Antibody variants against the UPF0235 protein NMYAN_140022

The surface this antibody covers on NMYAN_140022, a UPF0235 protein from Pseudomonadota, brings together a strand and loop near the N-terminus and a loop and helix near the C-terminus. It mixes hydrophobic side chains with polar and charged ones.

Target sequence: MSWYRIDQNDNLILTLYIQPGARHTEPAGLHGNALKIRLSASPIEGRANKALLKFLAERFQVPLCQVSIKQGEHSRRKIVEILHPAVAPQALLAERSS

Starting Fv: VH: QVQLVQSGAEVKKPGASVKVSCKASGYTFTHRALEWVRQAPRQGLEWMGEIVPGNGKEELNQKFKDRVTMTRDTSTSTVYMELSSLRSEDTAVYYCARFSLRLGHRYWGQGTLVTVSS VL: DIVMTQTPLSLSVTPGQPASISCRSSQSLLLAGYPKFLYWYLHKPGQPPQLLIYEYSNRVSGVPDRFSGSGSGTDFTLKISRVEAEDVGVYYCMQDTATSITFGGGTKVEIK

Structures and binding outcomes here are computational estimates, and none has been measured. Binder residues are marked HC (heavy chain) or LC (light chain), and unmarked residues belong to the target. Numbering runs sequentially along each chain. Each step modifies the parent, the best design so far, and is compared with it.

1. What does HC N55Y do in CDR-H2? Prediction: It is expected to destabilize the complex greatly. The asparagine hydrogen-bonds to Q61, and a much longer tyrosine may be unable to replace that bond in this arrangement. The variant cannot be placed reliably on the target, so its contacts are unknown. The parent stays.

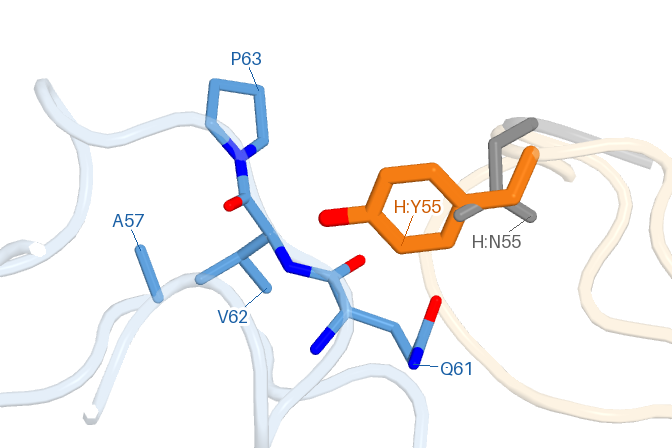
HC N55Y on the parent's pose near Q61, V62 and P63, with the old side chain gray, the new one orange and target residues blue. The close-ups each come from a single predicted structure, whose polar contacts are dashed; a bond that most other predictions lack is treated as absent in the text.

2. How does HC A33V fare in CDR-H1? Prediction: Modelled affinity decreases sharply, and the change is dropped. The alanine forms a backbone-to-backbone hydrogen bond with A86. Valine has the same backbone, but its branched side chain may hinder so close an approach. There is no dependable pose to confirm this.

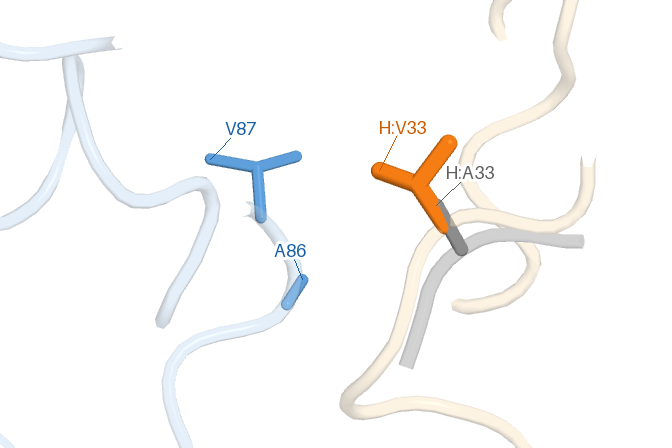
HC A33V on the parent's pose beside A86 and V87.

3. What follows from HC N55Y + LC A98L? Prediction: The pair is expected to impair binding and is not kept. In the parent, HC N55 bonds to Q61, while LC A98 in CDR-L3 rests against helix residues Q90 and A91. The setback is smaller than with HC N55Y alone, so leucine may compensate somewhat, but the uncertain structure cannot show how.

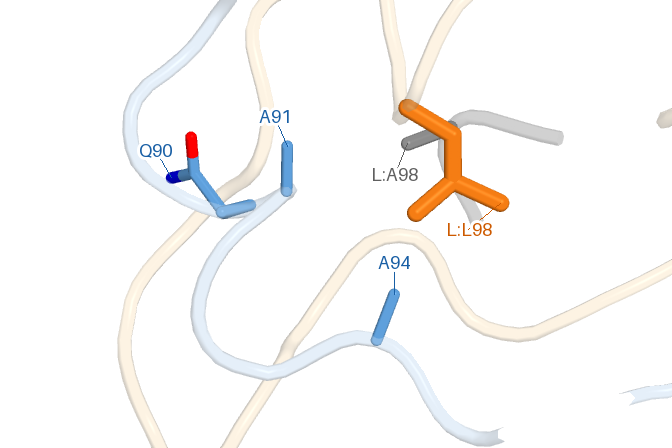
LC A98L beside Q90, A91 and A94.

4. What is the effect of HC R32Q in CDR-H1? Prediction: By the model, this variant is far less likely to bind. Arginine makes a salt bridge with D10 and hydrogen bonds to the backbones of D10 and P85. Glutamine is shorter and neutral, so lost reach and charge are plausible causes, although its own contacts are unresolved. Arginine stays.

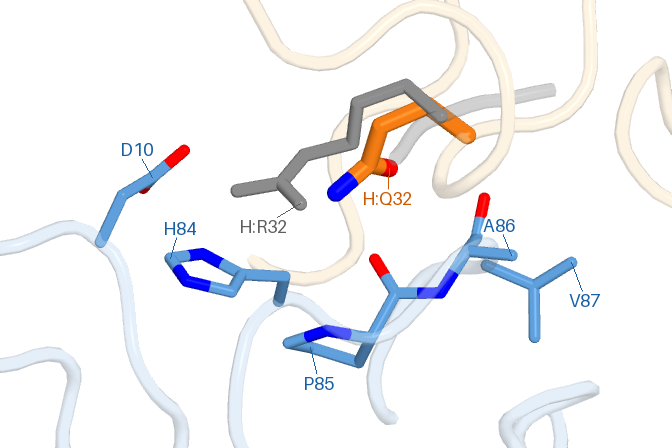
HC R32Q on the parent's pose near D10, H84 and P85.

5. How does HC R32Y + LC F37M compare? Prediction: It is a much poorer predicted binder and is set aside. Tyrosine cannot form the salt bridge to D10, and methionine removes the CDR-L1 ring that lies against Q90 and L93. No trustworthy pose emerges, and either loss could contribute.

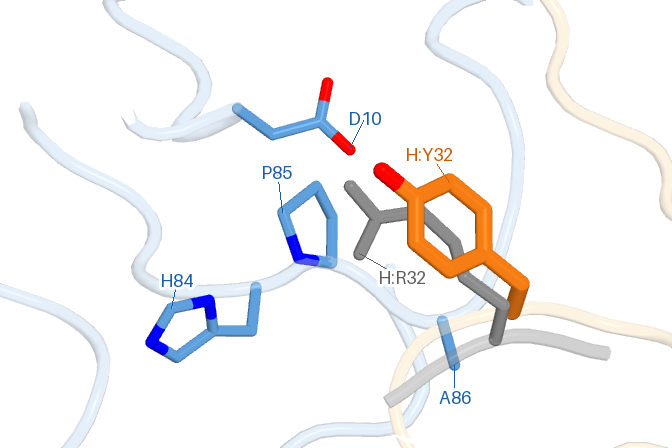
HC R32Y on the parent's pose near D10, H84 and P85.

6. What happens with HC R32V + HC L101Y + HC R102Y? Prediction: Together they are expected to destabilize the complex severely, so the parent stands. Besides the HC R32 salt bridge, the changes affect CDR-H3, where HC L101 contacts I6 and P85 and HC R102 bonds to the backbones of D7 and Q8. Removing two positive charges beside an acidic stretch is probably costly, but the new side chains cannot be located with confidence.

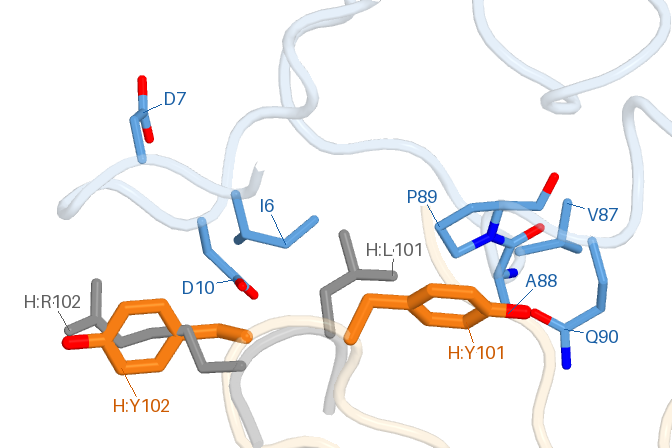
HC L101Y and HC R102Y on the parent's pose near I6, D7, D10 and A88.

7. What comes of HC R32Y + LC Y34V + LC T97W? Prediction: Computed affinity decreases steeply, and none of the changes carries forward. In the parent, LC Y34 in CDR-L1 leans on L30 and L93, while LC T97 in CDR-L3 only grazes A94. The variant's placement is uncertain. Losing the HC R32 bridge to D10 could suffice to explain the result, so it says little about the LC changes.

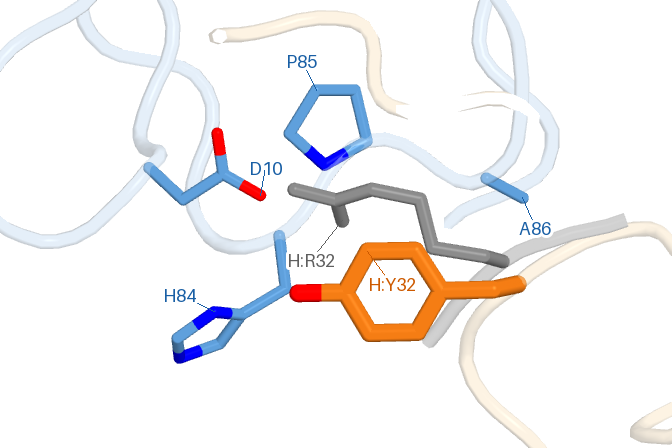
HC R32Y on the parent's pose beside D10, P85 and A86.

8. Where does HC R102N + LC A98V rank? Prediction: The model makes it less likely to bind, and the parent is retained. Asparagine may be too short to reach the D7 and Q8 backbones as arginine does, and valine adds bulk where alanine meets Q90 and A91. Both explanations remain tentative without a reliable structure.

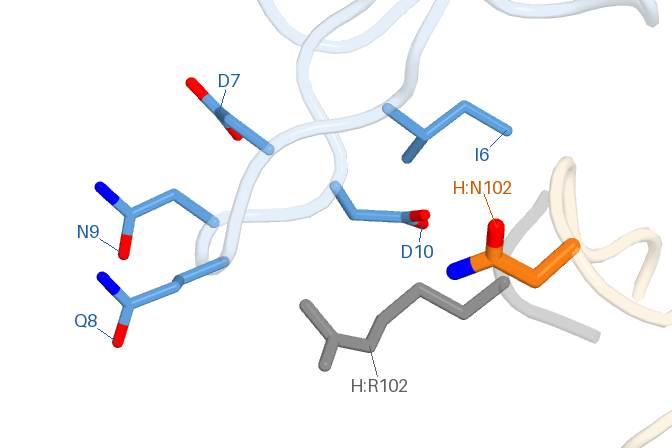
HC R102N beside D7, Q8, N9 and D10.

9. What does HC F99L + LC Y34V + LC T99L do? Prediction: The combination is expected to stabilize the complex greatly and becomes the parent. In CDR-L3, LC L99 packs against A94 and R96, which threonine only brushes, and the LC D96 backbone gains a hydrogen bond to Q90. Other contacts thin out: HC L99 in CDR-H3 scarcely reaches A88, where phenylalanine packs, and LC V34 gives up L30 and L93. A closer fit of CDR-L3 may outweigh these losses, but no single change can take the credit.

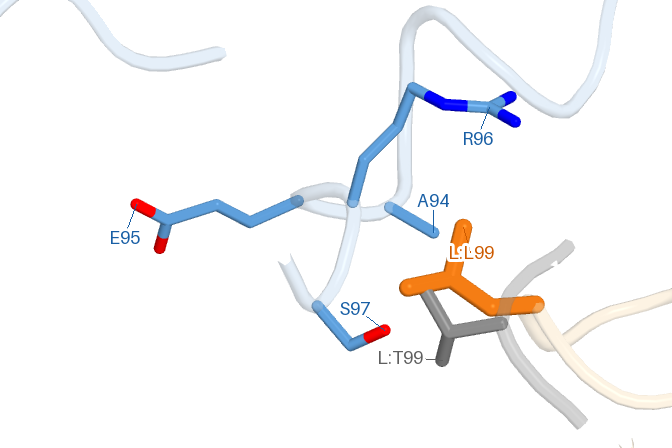
LC T99L beside target residues A94, E95, R96 and S97.

10. How does HC L101F + LC L99N fare? Prediction: The pair is expected to impair binding severely and is dropped. HC F101 keeps leucine's contact with I6 but not with A88. LC N99 trades packing against A94 and R96 for a hydrogen bond to the E95 backbone. The salt bridge from HC E50 to target R96 and the LC D96 backbone bond to Q90 also disappear. New contacts, including a bond from HC H31 to H84, apparently fail to compensate.

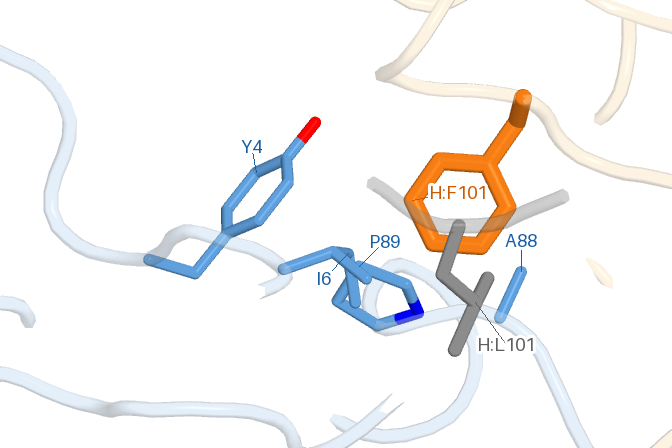
HC L101F near Y4, I6, A88 and P89, with the parent laid onto the new pose.

11. What results from HC R32Y + HC V52T + HC E59R? Prediction: This is a far poorer predicted binder, so the parent stays. The arginine that pairs with D10 is removed again. In CDR-H2, threonine puts a hydroxyl where valine touches Q61 and A86, and HC E59R reverses the charge of a residue bonded to S97. The new contacts are unknown, and the three effects cannot be separated.

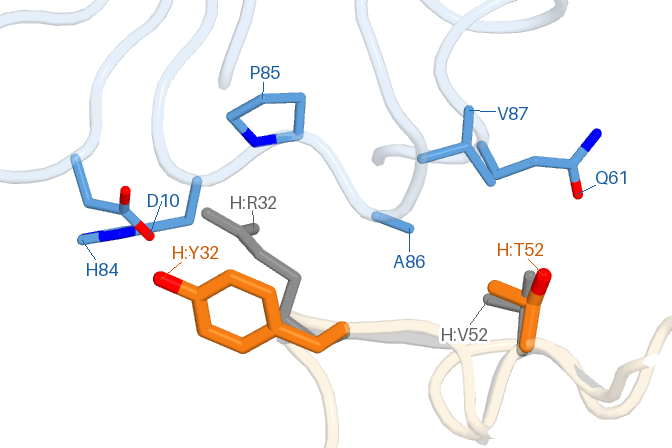
HC R32Y and HC V52T on the parent's pose near D10, Q61, P85 and A86.

12. What is the effect of LC A32E + LC D96R? Prediction: Modelled affinity increases, and both changes carry forward. In CDR-L1, alanine contacts only L30, whereas glutamate also reaches S2 and hydrogen-bonds to both the backbone and side chain of W3. In CDR-L3, LC R96 keeps the backbone bond to Q90 but loses aspartate's side-chain bond. A carboxylate suits the NH groups of tryptophan, which may explain the gain, though neither change is tested alone.

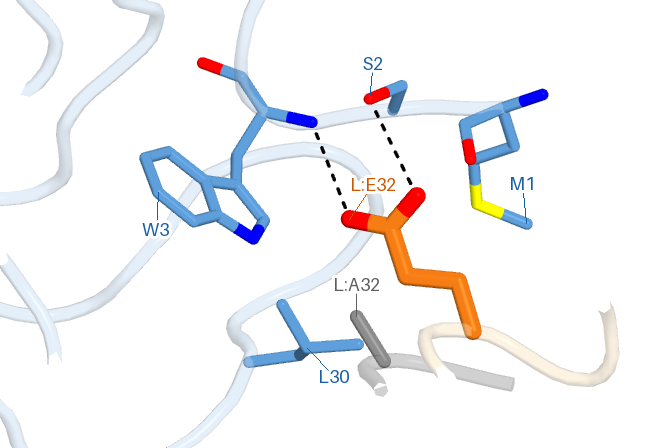
LC A32E near S2, W3 and L30, with the parent laid onto the new pose.

13. What happens with HC E59R + LC E32A? Prediction: They are expected to destabilize the complex, and neither is kept. HC E59 lies against target R96 and bonds to S97, while its replacement hardly touches V87. LC A32 gives up the bonds to W3. The binder also shifts, losing the bonds from HC R32 and HC A33 to the target backbone. Either glutamate may help hold the parent in position.

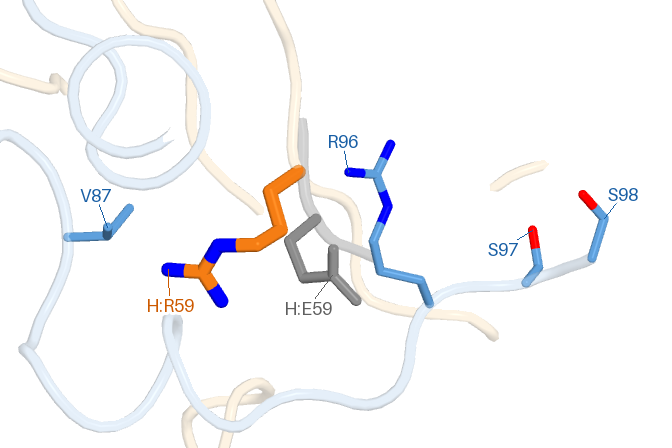
HC E59R beside target residues V87, R96, S97 and S98.

14. How does HC N55Y + HC L99F compare? Prediction: It is a better predicted binder and becomes the parent. Tyrosine exchanges the Q61 hydrogen bond for packing against Q61 and V62, and the restored phenylalanine meets A86 instead of leucine's V87 and A88. The pose shifts: HC H31 moves from H84 to Q66, and HC R32 settles against H84 while losing its bonds to the target backbone. The contrast with steps 1 and 3 suggests that room for tyrosine depends on the surrounding residues and pose.

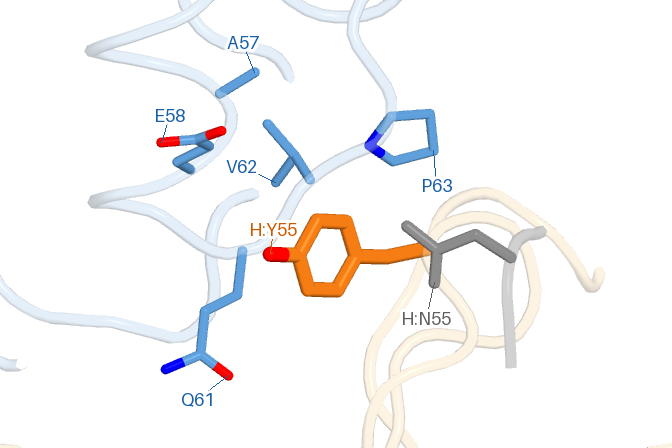
HC N55Y near E58, Q61, V62 and P63, with the parent laid onto the new pose.

15. What does LC L99T do in CDR-L3? Prediction: It is expected to improve binding and is kept. Both side chains contact V87, but neighbouring LC A98 now gains backbone hydrogen bonds with A88 and Q90, along with packing against Q90. Leucine no longer packs against A94 and R96 as it does in step 9, so in this pose the smaller threonine may let the loop sit closer.

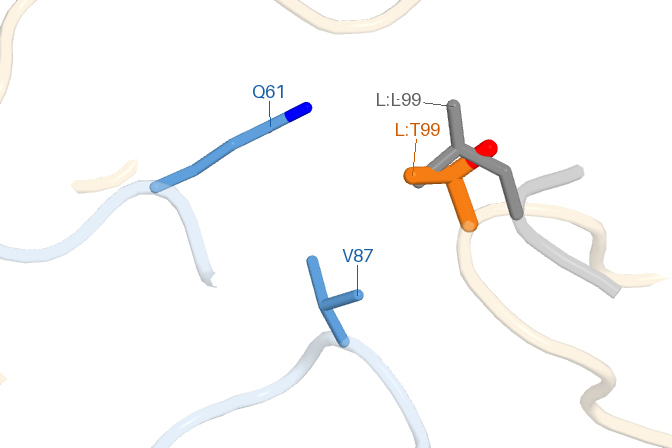
LC L99T beside Q61 and V87.

The best design overall comes from step 15. It differs from the start by HC N55Y + LC A32E + LC Y34V + LC D96R and is a far better predicted binder, with a confidently modelled interface.

Final Fv: VH: QVQLVQSGAEVKKPGASVKVSCKASGYTFTHRALEWVRQAPRQGLEWMGEIVPGYGKEELNQKFKDRVTMTRDTSTSTVYMELSSLRSEDTAVYYCARFSLRLGHRYWGQGTLVTVSS VL: DIVMTQTPLSLSVTPGQPASISCRSSQSLLLEGVPKFLYWYLHKPGQPPQLLIYEYSNRVSGVPDRFSGSGSGTDFTLKISRVEAEDVGVYYCMQRTATSITFGGGTKVEIK

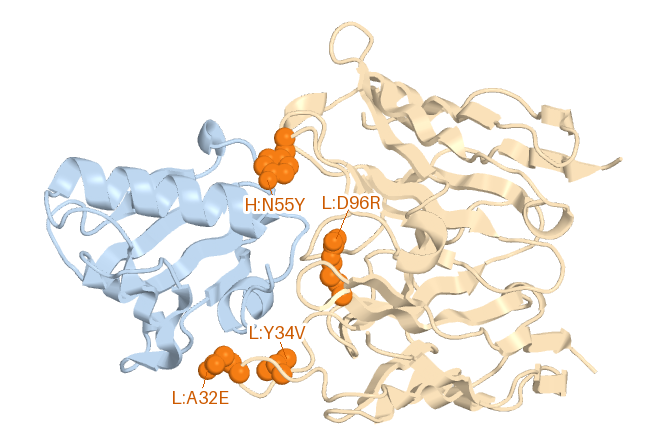
The whole final complex, with the target pale blue, the binder pale orange and side chains that differ from the start as orange spheres.

What does this target want from a binder? The predictions most consistently favor arginine at HC 32, paired with D10. Every variant replacing it fares far worse, including the single change to glutamine. HC S100 and the HC R102 backbone add hydrogen bonds to the same aspartate.

The models also favor hydrophobic cover over Y4, I6 and the stretch from P85 to P89, supplied by HC F99, HC L101, LC L31 and LC F37. Around this patch, the carboxylate of LC E32 bonds to W3, HC E59 bonds to Q61, and LC R96 bonds to the A86 backbone. In the final pose, an aromatic ring at HC 55 suits Q61 and V62, while small residues at LC 98 and LC 99 appear to let the backbone reach A88 and Q90.

The predictions argue against removing the HC R32 charge and, in the starting design, against valine at HC 33. Aromatics at HC 101, replacements of HC R102 and arginine at HC 59 also look unfavorable, though they appear only in combinations. The preferences at HC 55 and LC 99 depend on the rest of the design and are best judged afresh whenever the predicted pose moves.